The site on this Pseudoalteromonas protein, a solute-binding protein family 3/N-terminal domain-containing protein, posed a problem of mixed chemistry. Its helices and loops placed acidic and basic side chains among tyrosines, small nonpolar residues and hydrogen-bonding groups, so a partner had to cover nonpolar surface while accommodating the charges around it. The starting design was an 85-residue minibinder that met the site with two helices. All structures and binding effects described here were predicted by computation, and none was measured in a laboratory.

Target sequence: MNRNILLFISCLCFTSLSGAKSWSQDQVVVAASAYLPPYVIPADNTGIQMEILKQAFKQQGISNIVVRYMSNKRAELELKNGNVDVALNLPSSSPEHIYQSDSLISYQNVAISLASKNYIIETIKGLSGKNVLAFQNAAGFLDAPFEEAKQAFSSYNEVVNQEAQVQHLMKNWVDVIILERRIFLYYLNQYEKSNPVFPYQIHPIFSQAPRPAFFNNEKLKNLFNKGLASLVKSGKYRTIMIYNGTDYSNLDIHKF

Starting binder: RRRFSRRDRRRYYRREQYRRLLRELKFFEKRLKELKALLKKLEESGDGDGDDEDKKELIKEIKKEIKETKKIVKSFRKFMKDFEK

Backbone model:
Amino acid sequence: MNRNILLFISCLCFTSLSGAKSWSQDQVVVAASAYLPPYVIPADNTGIQMEILKQAFKQQGISNIVVRYMSNKRAELELKNGNVDVALNLPSSSPEHIYQSDSLISYQNVAISLASKNYIIETIKGLSGKNVLAFQNAAGFLDAPFEEAKQAFSSYNEVVNQEAQVQHLMKNWVDVIILERRIFLYYLNQYEKSNPVFPYQIHPIFSQAPRPAFFNNEKLKNLFNKGLASLVKSGKYRTIMIYNGTDYSNLDIHKF
Amino acid sequence: RRRFSRRDRRRYYRREQYRRLLRELKFFEKRLKELKALLKKLEESGDGDGDDEDKKELIKEIKKEIKETKKIVKSFRKFMKDFEK
Repeated sequence: MNRNILLFISCLCFTSLSGAKSWSQDQVVVAASAYLPPYVIPADNTGIQMEILKQAFKQQGISNIVVRYMSNKRAELELKNGNVDVALNLPSSSPEHIYQSDSLISYQNVAISLASKNYIIETIKGLSGKNVLAFQNAAGFLDAPFEEAKQAFSSYNEVVNQEAQVQHLMKNWVDVIILERRIFLYYLNQYEKSNPVFPYQIHPIFSQAPRPAFFNNEKLKNLFNKGLASLVKSGKYRTIMIYNGTDYSNLDIHKF
Repeated sequence: RRRFSRRDRRRYYRREQYRRLLRELKFFEKRLKELKALLKKLEESGDGDGDDEDKKELIKEIKKEIKETKKIVKSFRKFMKDFEK
């Protein structure tokens, strides 16, 4: 193929193609959240949620996936204006004219304590009197009951680096950490490579959150759903859930 | 043949953790440069062509991403200091 044709196509495909955008060609553009291991690992262009998406498309003969990493709000804007075909996450419920796939995976935020504390934490109110360390913006992200309950905590802090949450828990610097269950397991595995770890207890006091992908085209969404179902039926879904020797499937009650 | 002690294995894995964190830091530093370039490009094309309200919202969101990415970079640099020695 001539270099001029390839260069010209590359330039036009990056700029907006008025009324001509089509996913039916061999490329799908995906907007993904920034950094959320093990789900999305941008430095390696992978992660278990990202691989579920890529492999579901591969089941339908779509192998050319281009990922653009951006905020959830920017992903919504780019999806609506047709600059991306798929978003892995959006800031809220389904916007108008956006199609949701079947769920790829389920998230669940949890509270975690050292087992030696023998805490009984059955609800958010069970955090009363505890020193709590959560992820960045957790108070605004979690439900109003959590924001209300904070006044009864002995202390409340948030950190940007979630690996530090595991460190604080294992060094007994806080009573409870709050983060997503697979994110905890990921950073616990990193921490234990060079540090002692102690028995812990998971308190599943927050609701599970099924995670669909979001589409601006219903036909592409339906193709993806077929691919996802095939991925699950073939057993490849379970293989994806094993990442760097860790089996993340044991935490997912939404098997398909 | 000399075997790794527990102290030697711990130091080996701390170096491996440092390398992992450095890759993530470099990703966010590169991302920050890309966001700044995108912002500049969008602001320079401010002729008001097409969807001005969509463009204004996009610029606003990119500015927020820049601010948040700076916080992430700073947080990674602080966390990594424990592994530099």

Each candidate was made from the best design so far, the incumbent, and compared with it. The first carried L38Y, at a helix 1 leucine that only grazed target R74. Bearing this substitution, the binder was predicted to bind with about unchanged strength, and the edit was dropped. The tyrosine brushed target E78 as well as R74, but both contacts were probably too marginal to matter.

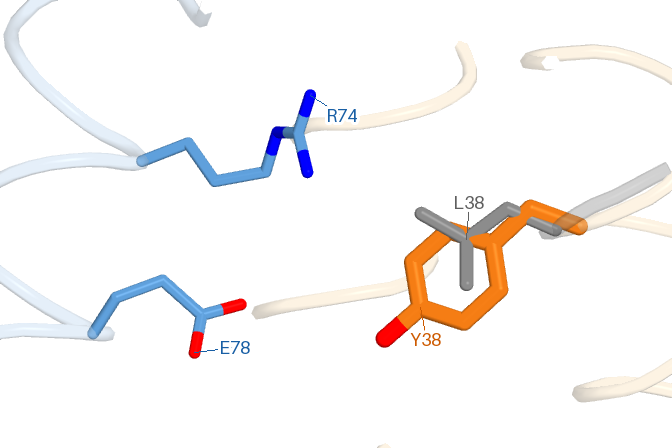
Binder edit L38Y is shown beside target R74 and E78, with the old side chain gray, the new one orange and target residues blue. Throughout, dashed lines are the polar contacts of just the one model drawn; the description keeps to bonds found in a majority of the models.

The second candidate, R23E, reversed the charge of a helix 1 arginine that had no stable contact with the target. In predicted binding, it was far inferior to the incumbent. The glutamate skimmed target A43, while binder F27 moved off A43 and onto target Y69. An acid here may have been repelled by nearby target D44, disturbing the adjacent packing.

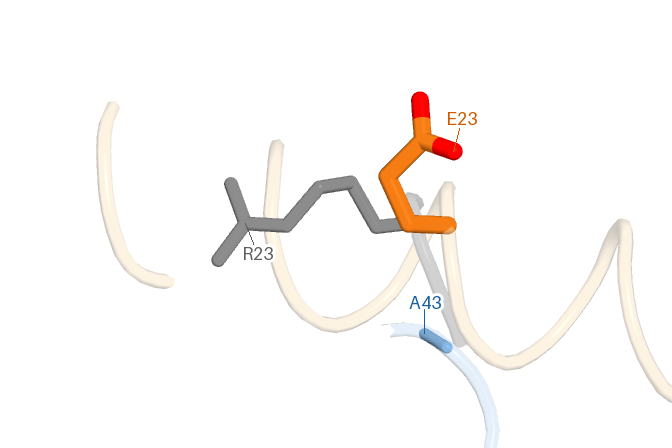
Binder edit R23E is shown with target A43.

The third candidate combined L21H, F27W and F79M. In helix 1, L21 had lightly touched target E163 and F27 had rested on target P42 and A43; in helix 2, F79 had covered target N161, E163 and A164. Modelled binding under these edits was roughly preserved, and the incumbent stayed. Binder H21 kept the light contact and W27 added target Y69, but M79 had no lasting partner. Binder R20 and S75 also stopped packing against target Q190 and V160, respectively. Gains and losses may have cancelled, although this candidate could not separate them.

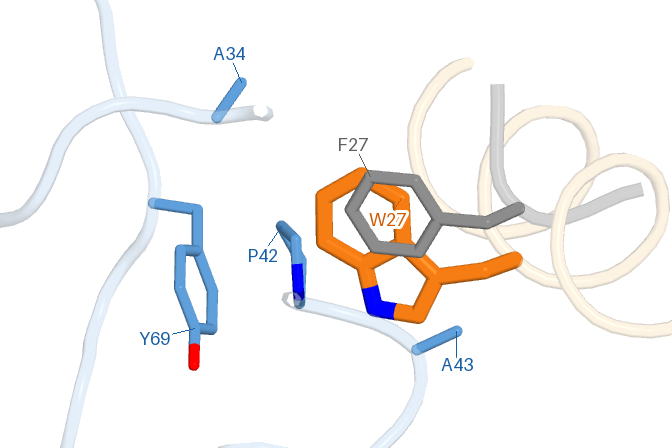
Binder edit F27W is shown with target A34, P42, A43 and Y69.

The fourth candidate carried R31L, E61F and I62M. Binder R31, in helix 1, had hydrogen-bonded to the backbone of target Y69 while lying near the like charge of target R74. In helix 2, E61 and I62 had lain against target K73 and R74, respectively. Together the changes decreased predicted affinity and were discarded. Binder L31 and M62 only grazed their partners, while F61 stayed on K73. Binder F27 gained target Y69, and binder E57 left target L77. Any relief of charge repulsion was plausibly outweighed by the lost hydrogen bond, looser packing or removal of an acid beside a lysine.

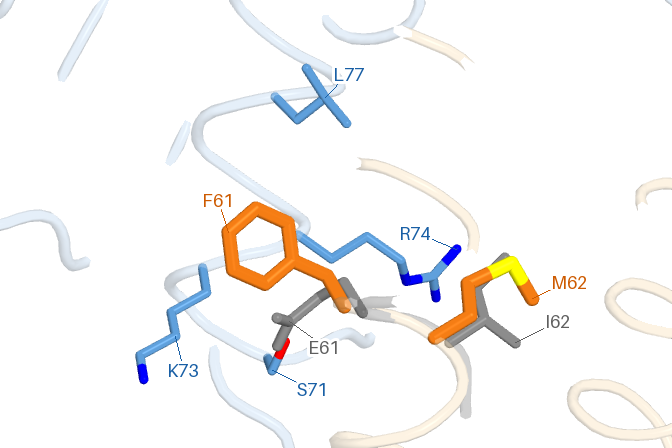
Binder edits E61F and I62M are shown with target S71, K73, R74 and L77.

The fifth candidate, R10H, replaced a helix 1 arginine that hydrogen-bonded to the backbone of target S194. Computed binding moved in neither direction, so the incumbent was retained. Histidine kept the bond and also settled against S194, which suggested that this contact did not require arginine's length or charge.

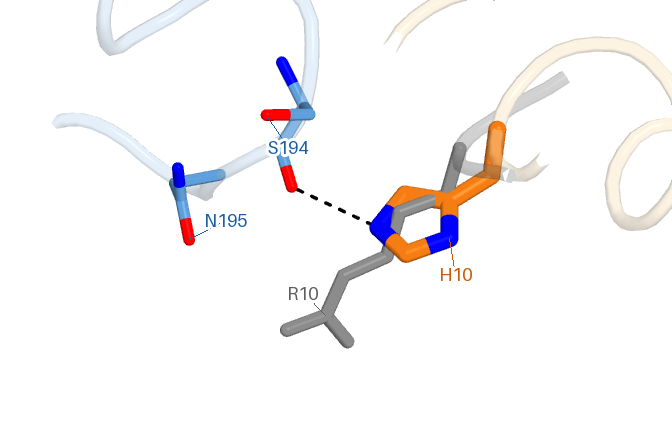
Binder edit R10H is shown with target S194 and N195.

The sixth candidate, E61T, changed only the helix 2 glutamate that lay against target K73. With this substitution, the binder was predicted to bind far less strongly. Threonine contacted target K73 and R74, and binder E57 formed a salt bridge to K73, but packing was lost between binder I62 and R74 and between binder R20 and target Q190. As with the earlier phenylalanine, an acid had been removed from a basic patch, a likely cost. The β-branched threonine may also have suited the helix poorly.

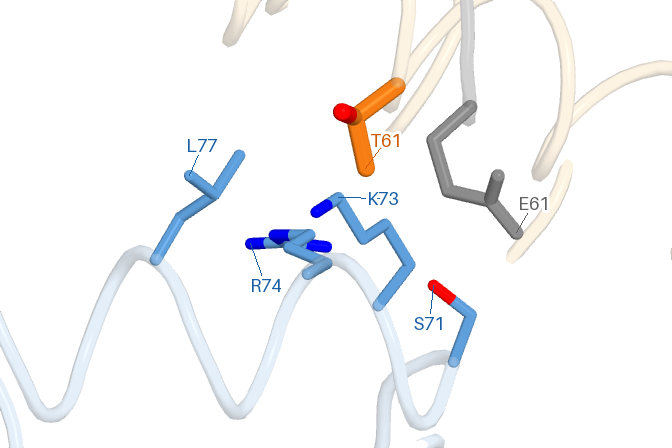
Binder edit E61T is shown with target S71, K73, R74 and L77.

The seventh candidate carried F27W alone, at the helix 1 phenylalanine resting on target P42 and A43. In terms of predicted binding, the edit made the binder superior to the incumbent, and it was carried forward. Tryptophan retained both contacts and reached target Y69, while binder E68 gained a hydrogen bond to target Q136. The larger ring probably spanned this largely nonpolar patch more fully, a benefit that the accompanying edits may have masked in the third candidate.

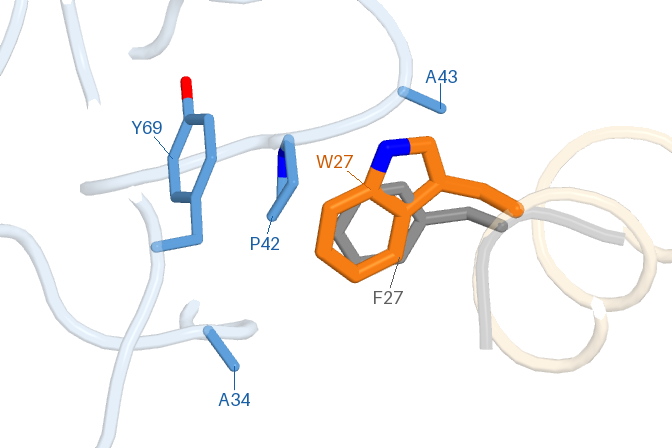
Binder edit F27W is shown with target A34, P42, A43 and Y69.

The eighth candidate, D47E, lengthened an acidic residue in the binder's loop that had no consistent target contact. Binding under this edit was predicted to be preserved, and the incumbent stood. Glutamate likewise found no steady partner, so its extra methylene presumably added nothing to the interface.

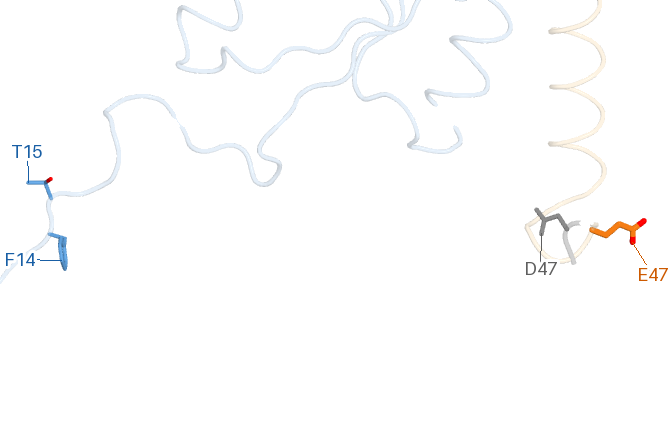
Binder edit D47E is shown with target F14 and T15.

The ninth candidate, D47K, reversed the charge of the same unengaged aspartate. The change did not appreciably alter computed affinity and was not kept. Lysine also remained free of the target, suggesting that charge mattered little at this loop position.

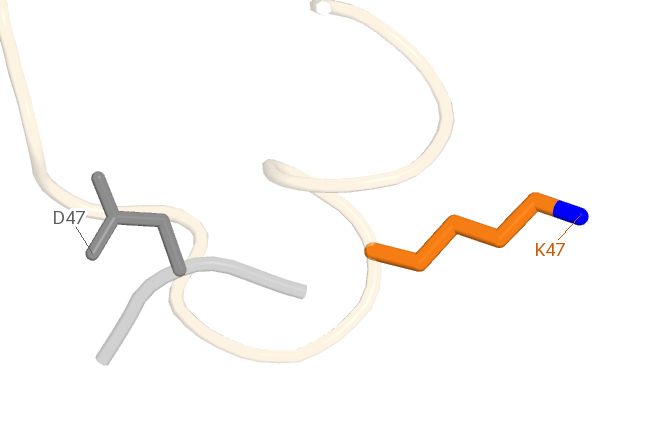
Binder edit D47K is shown with the old binder laid onto the new pose and no target residue near enough to draw.

The tenth candidate combined R10I, Y13W and R23K in helix 1. In the incumbent, R10 bonded to the backbone of target S194, Y13 lay against target K193 and S194, and R23 now formed a salt bridge with target D44. Predicted binding moved upward, and all three edits passed into the new incumbent. Binder I10 exchanged the hydrogen bond for packing on S194, W13 rested on K193, and K23 kept the salt bridge while adding contact with target A43. A hydrogen bond from binder D82 to target Q167 disappeared. Better nonpolar contact with the charge pair intact was a plausible explanation, but no single edit could be credited.

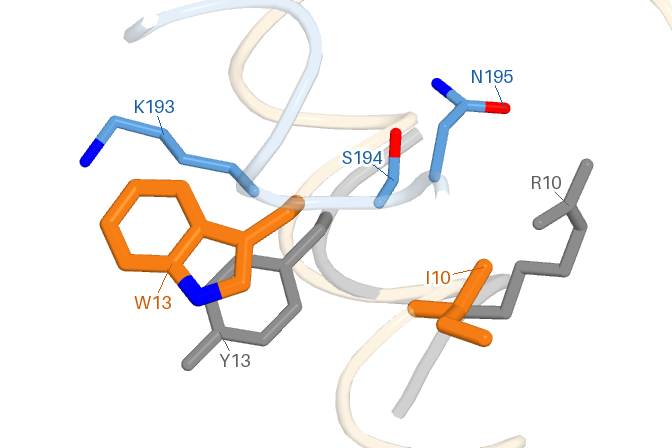
Binder edits Y13W and R10I are shown with target K193, S194 and N195.

The eleventh candidate repeated L38Y in this new background, where the leucine still only skimmed target R74. Bearing the tyrosine, the binder was expected to bind about as strongly as before, and leucine was retained. The ring again made glancing contacts with target R74 and E78, consistent with a position at the rim of the interface.

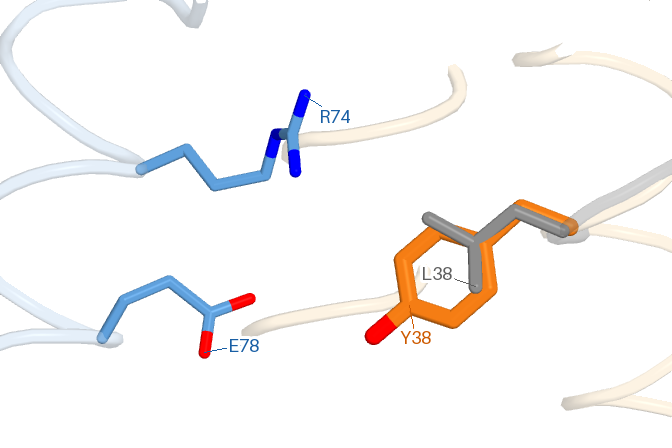
Binder edit L38Y is shown with target R74 and E78.

The twelfth candidate carried F79M alone, replacing the helix 2 ring that covered target N161, E163 and A164. In modelled binding, it was inferior to the incumbent. Methionine held only N161. Binder R20 lost its hydrogen bond and packing with target Q190, and binder S75 lost a hydrogen bond to the N161 backbone. The flat, rigid ring probably seated this end of the binder better than a flexible chain did, which also fitted the contacts lost in the third candidate.

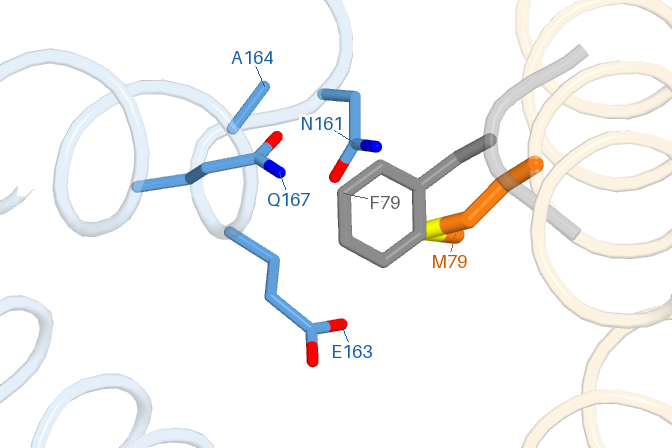
Binder edit F79M is shown with target N161, E163, A164 and Q167.

The thirteenth candidate combined R31H, L38Y and E65D. Binder R31 had bonded to the backbone of target Y69, and binder L38 had grazed target R74. In helix 2, E65 had nestled against target M70, S71 and R74, hydrogen-bonding to the serine's side chain and backbone and forming a salt bridge with the arginine. Predicted binding under these edits was impaired, and they were dropped. The binder shifted on the target: Y38 lay against R74, H31 merely brushed target A34 and Y69, and D65 kept only hydrogen bonding to the S71 side chain. Binder E57, I62 and E68 lost their respective contacts with target L77, R74 and Q136. Aspartate may have been too short to sustain the glutamate's network, although its effect was not isolated.

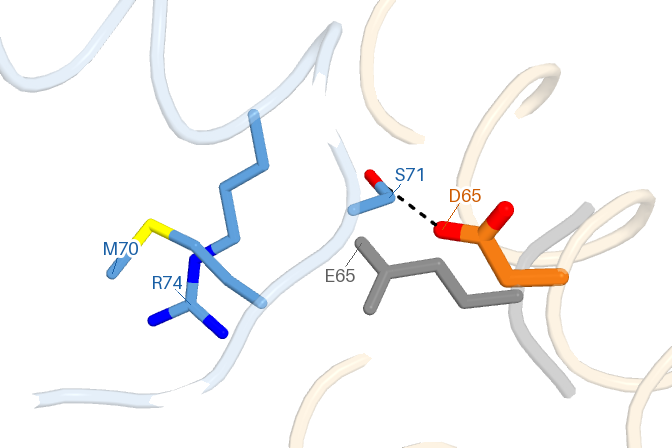
Binder edit E65D is shown with target M70, S71 and R74.

The fourteenth candidate, E24D, shortened a helix 1 glutamate that leaned on target Y35. The change left predicted affinity essentially unaltered and was not adopted. Aspartate maintained the packing and added a hydrogen bond to Y35, which may have done little more than replace bonds to water.

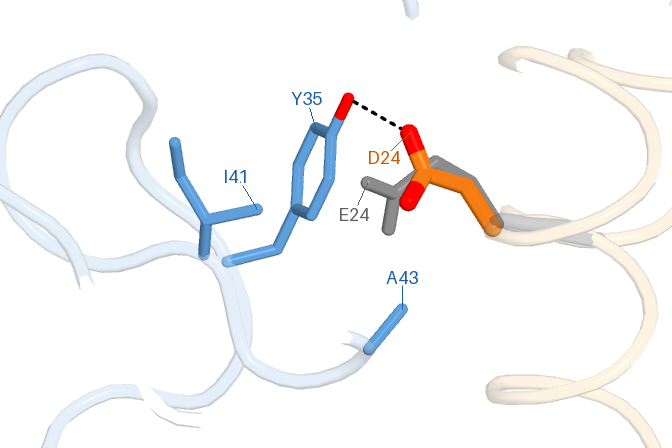
Binder edit E24D is shown with target Y35, I41 and A43.

The fifteenth candidate carried F28G, E65L and E68P. In helix 1, F28 had rested on target Y35; in helix 2, E65 had engaged target M70, S71 and R74, and E68 had hydrogen-bonded to target Q136. Predicted binding moved sharply downward. The binder could not be placed reliably on the target, so no new contacts could be assigned. Loss of the aromatic ring, removal of the polar network and introduction of glycine and proline into helices could each have contributed.

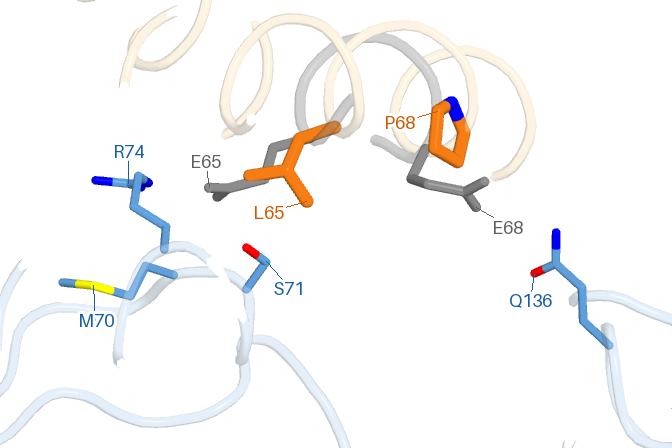
Binder edits E65L and E68P are shown with target M70, S71, R74 and Q136, with the variant laid onto the earlier design's pose.

The best design overall was therefore the tenth candidate, which differed from the start by R10I, Y13W, R23K and F27W. It was predicted to bind better than the starting design, and its interface was modelled with confidence.

Final binder: RRRFSRRDRIRYWRREQYRRLLKELKWFEKRLKELKALLKKLEESGDGDGDDEDKKELIKEIKKEIKETKKIVKSFRKFMKDFEK

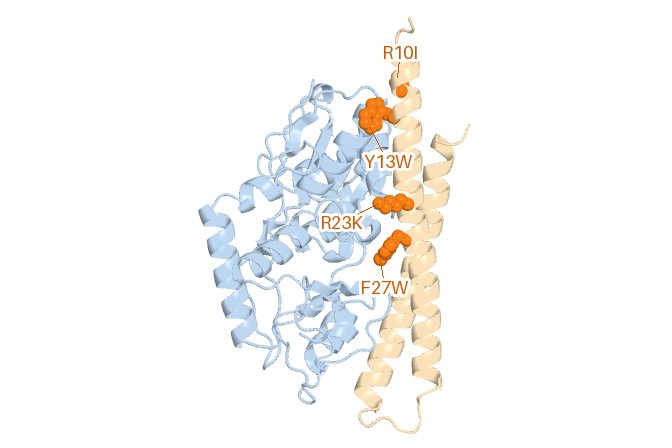
The whole final complex is shown with the target pale blue, the binder pale orange and the side chains that differ from the start as orange spheres.

The predictions favored aromatic side chains on both binder helices: tryptophan at 27, over target A34, P42, A43 and Y69, and phenylalanine at 79, over target N161, E163 and A164. They also favored complementary charge, with a basic residue at binder position 23 near target D44 and glutamate at 61 beside target K73. Evidence from combined edits supported, less directly, binder E65 against target S71 and R74, binder R31 at the Y69 backbone, binder F28 on target Y35, and binder I10 and W13 along target S194 and K193. Binder R20, never edited, linked target E163 and Q190. The substitutions tried alone at binder positions 24, 38 and 47 made little difference. The changes to avoid, by these predictions, were an acid at 23, loss of the acid at 61, methionine in place of the ring at 79 and, more tentatively, a shorter or nonpolar residue at 65 or helix-breaking residues within the binding face.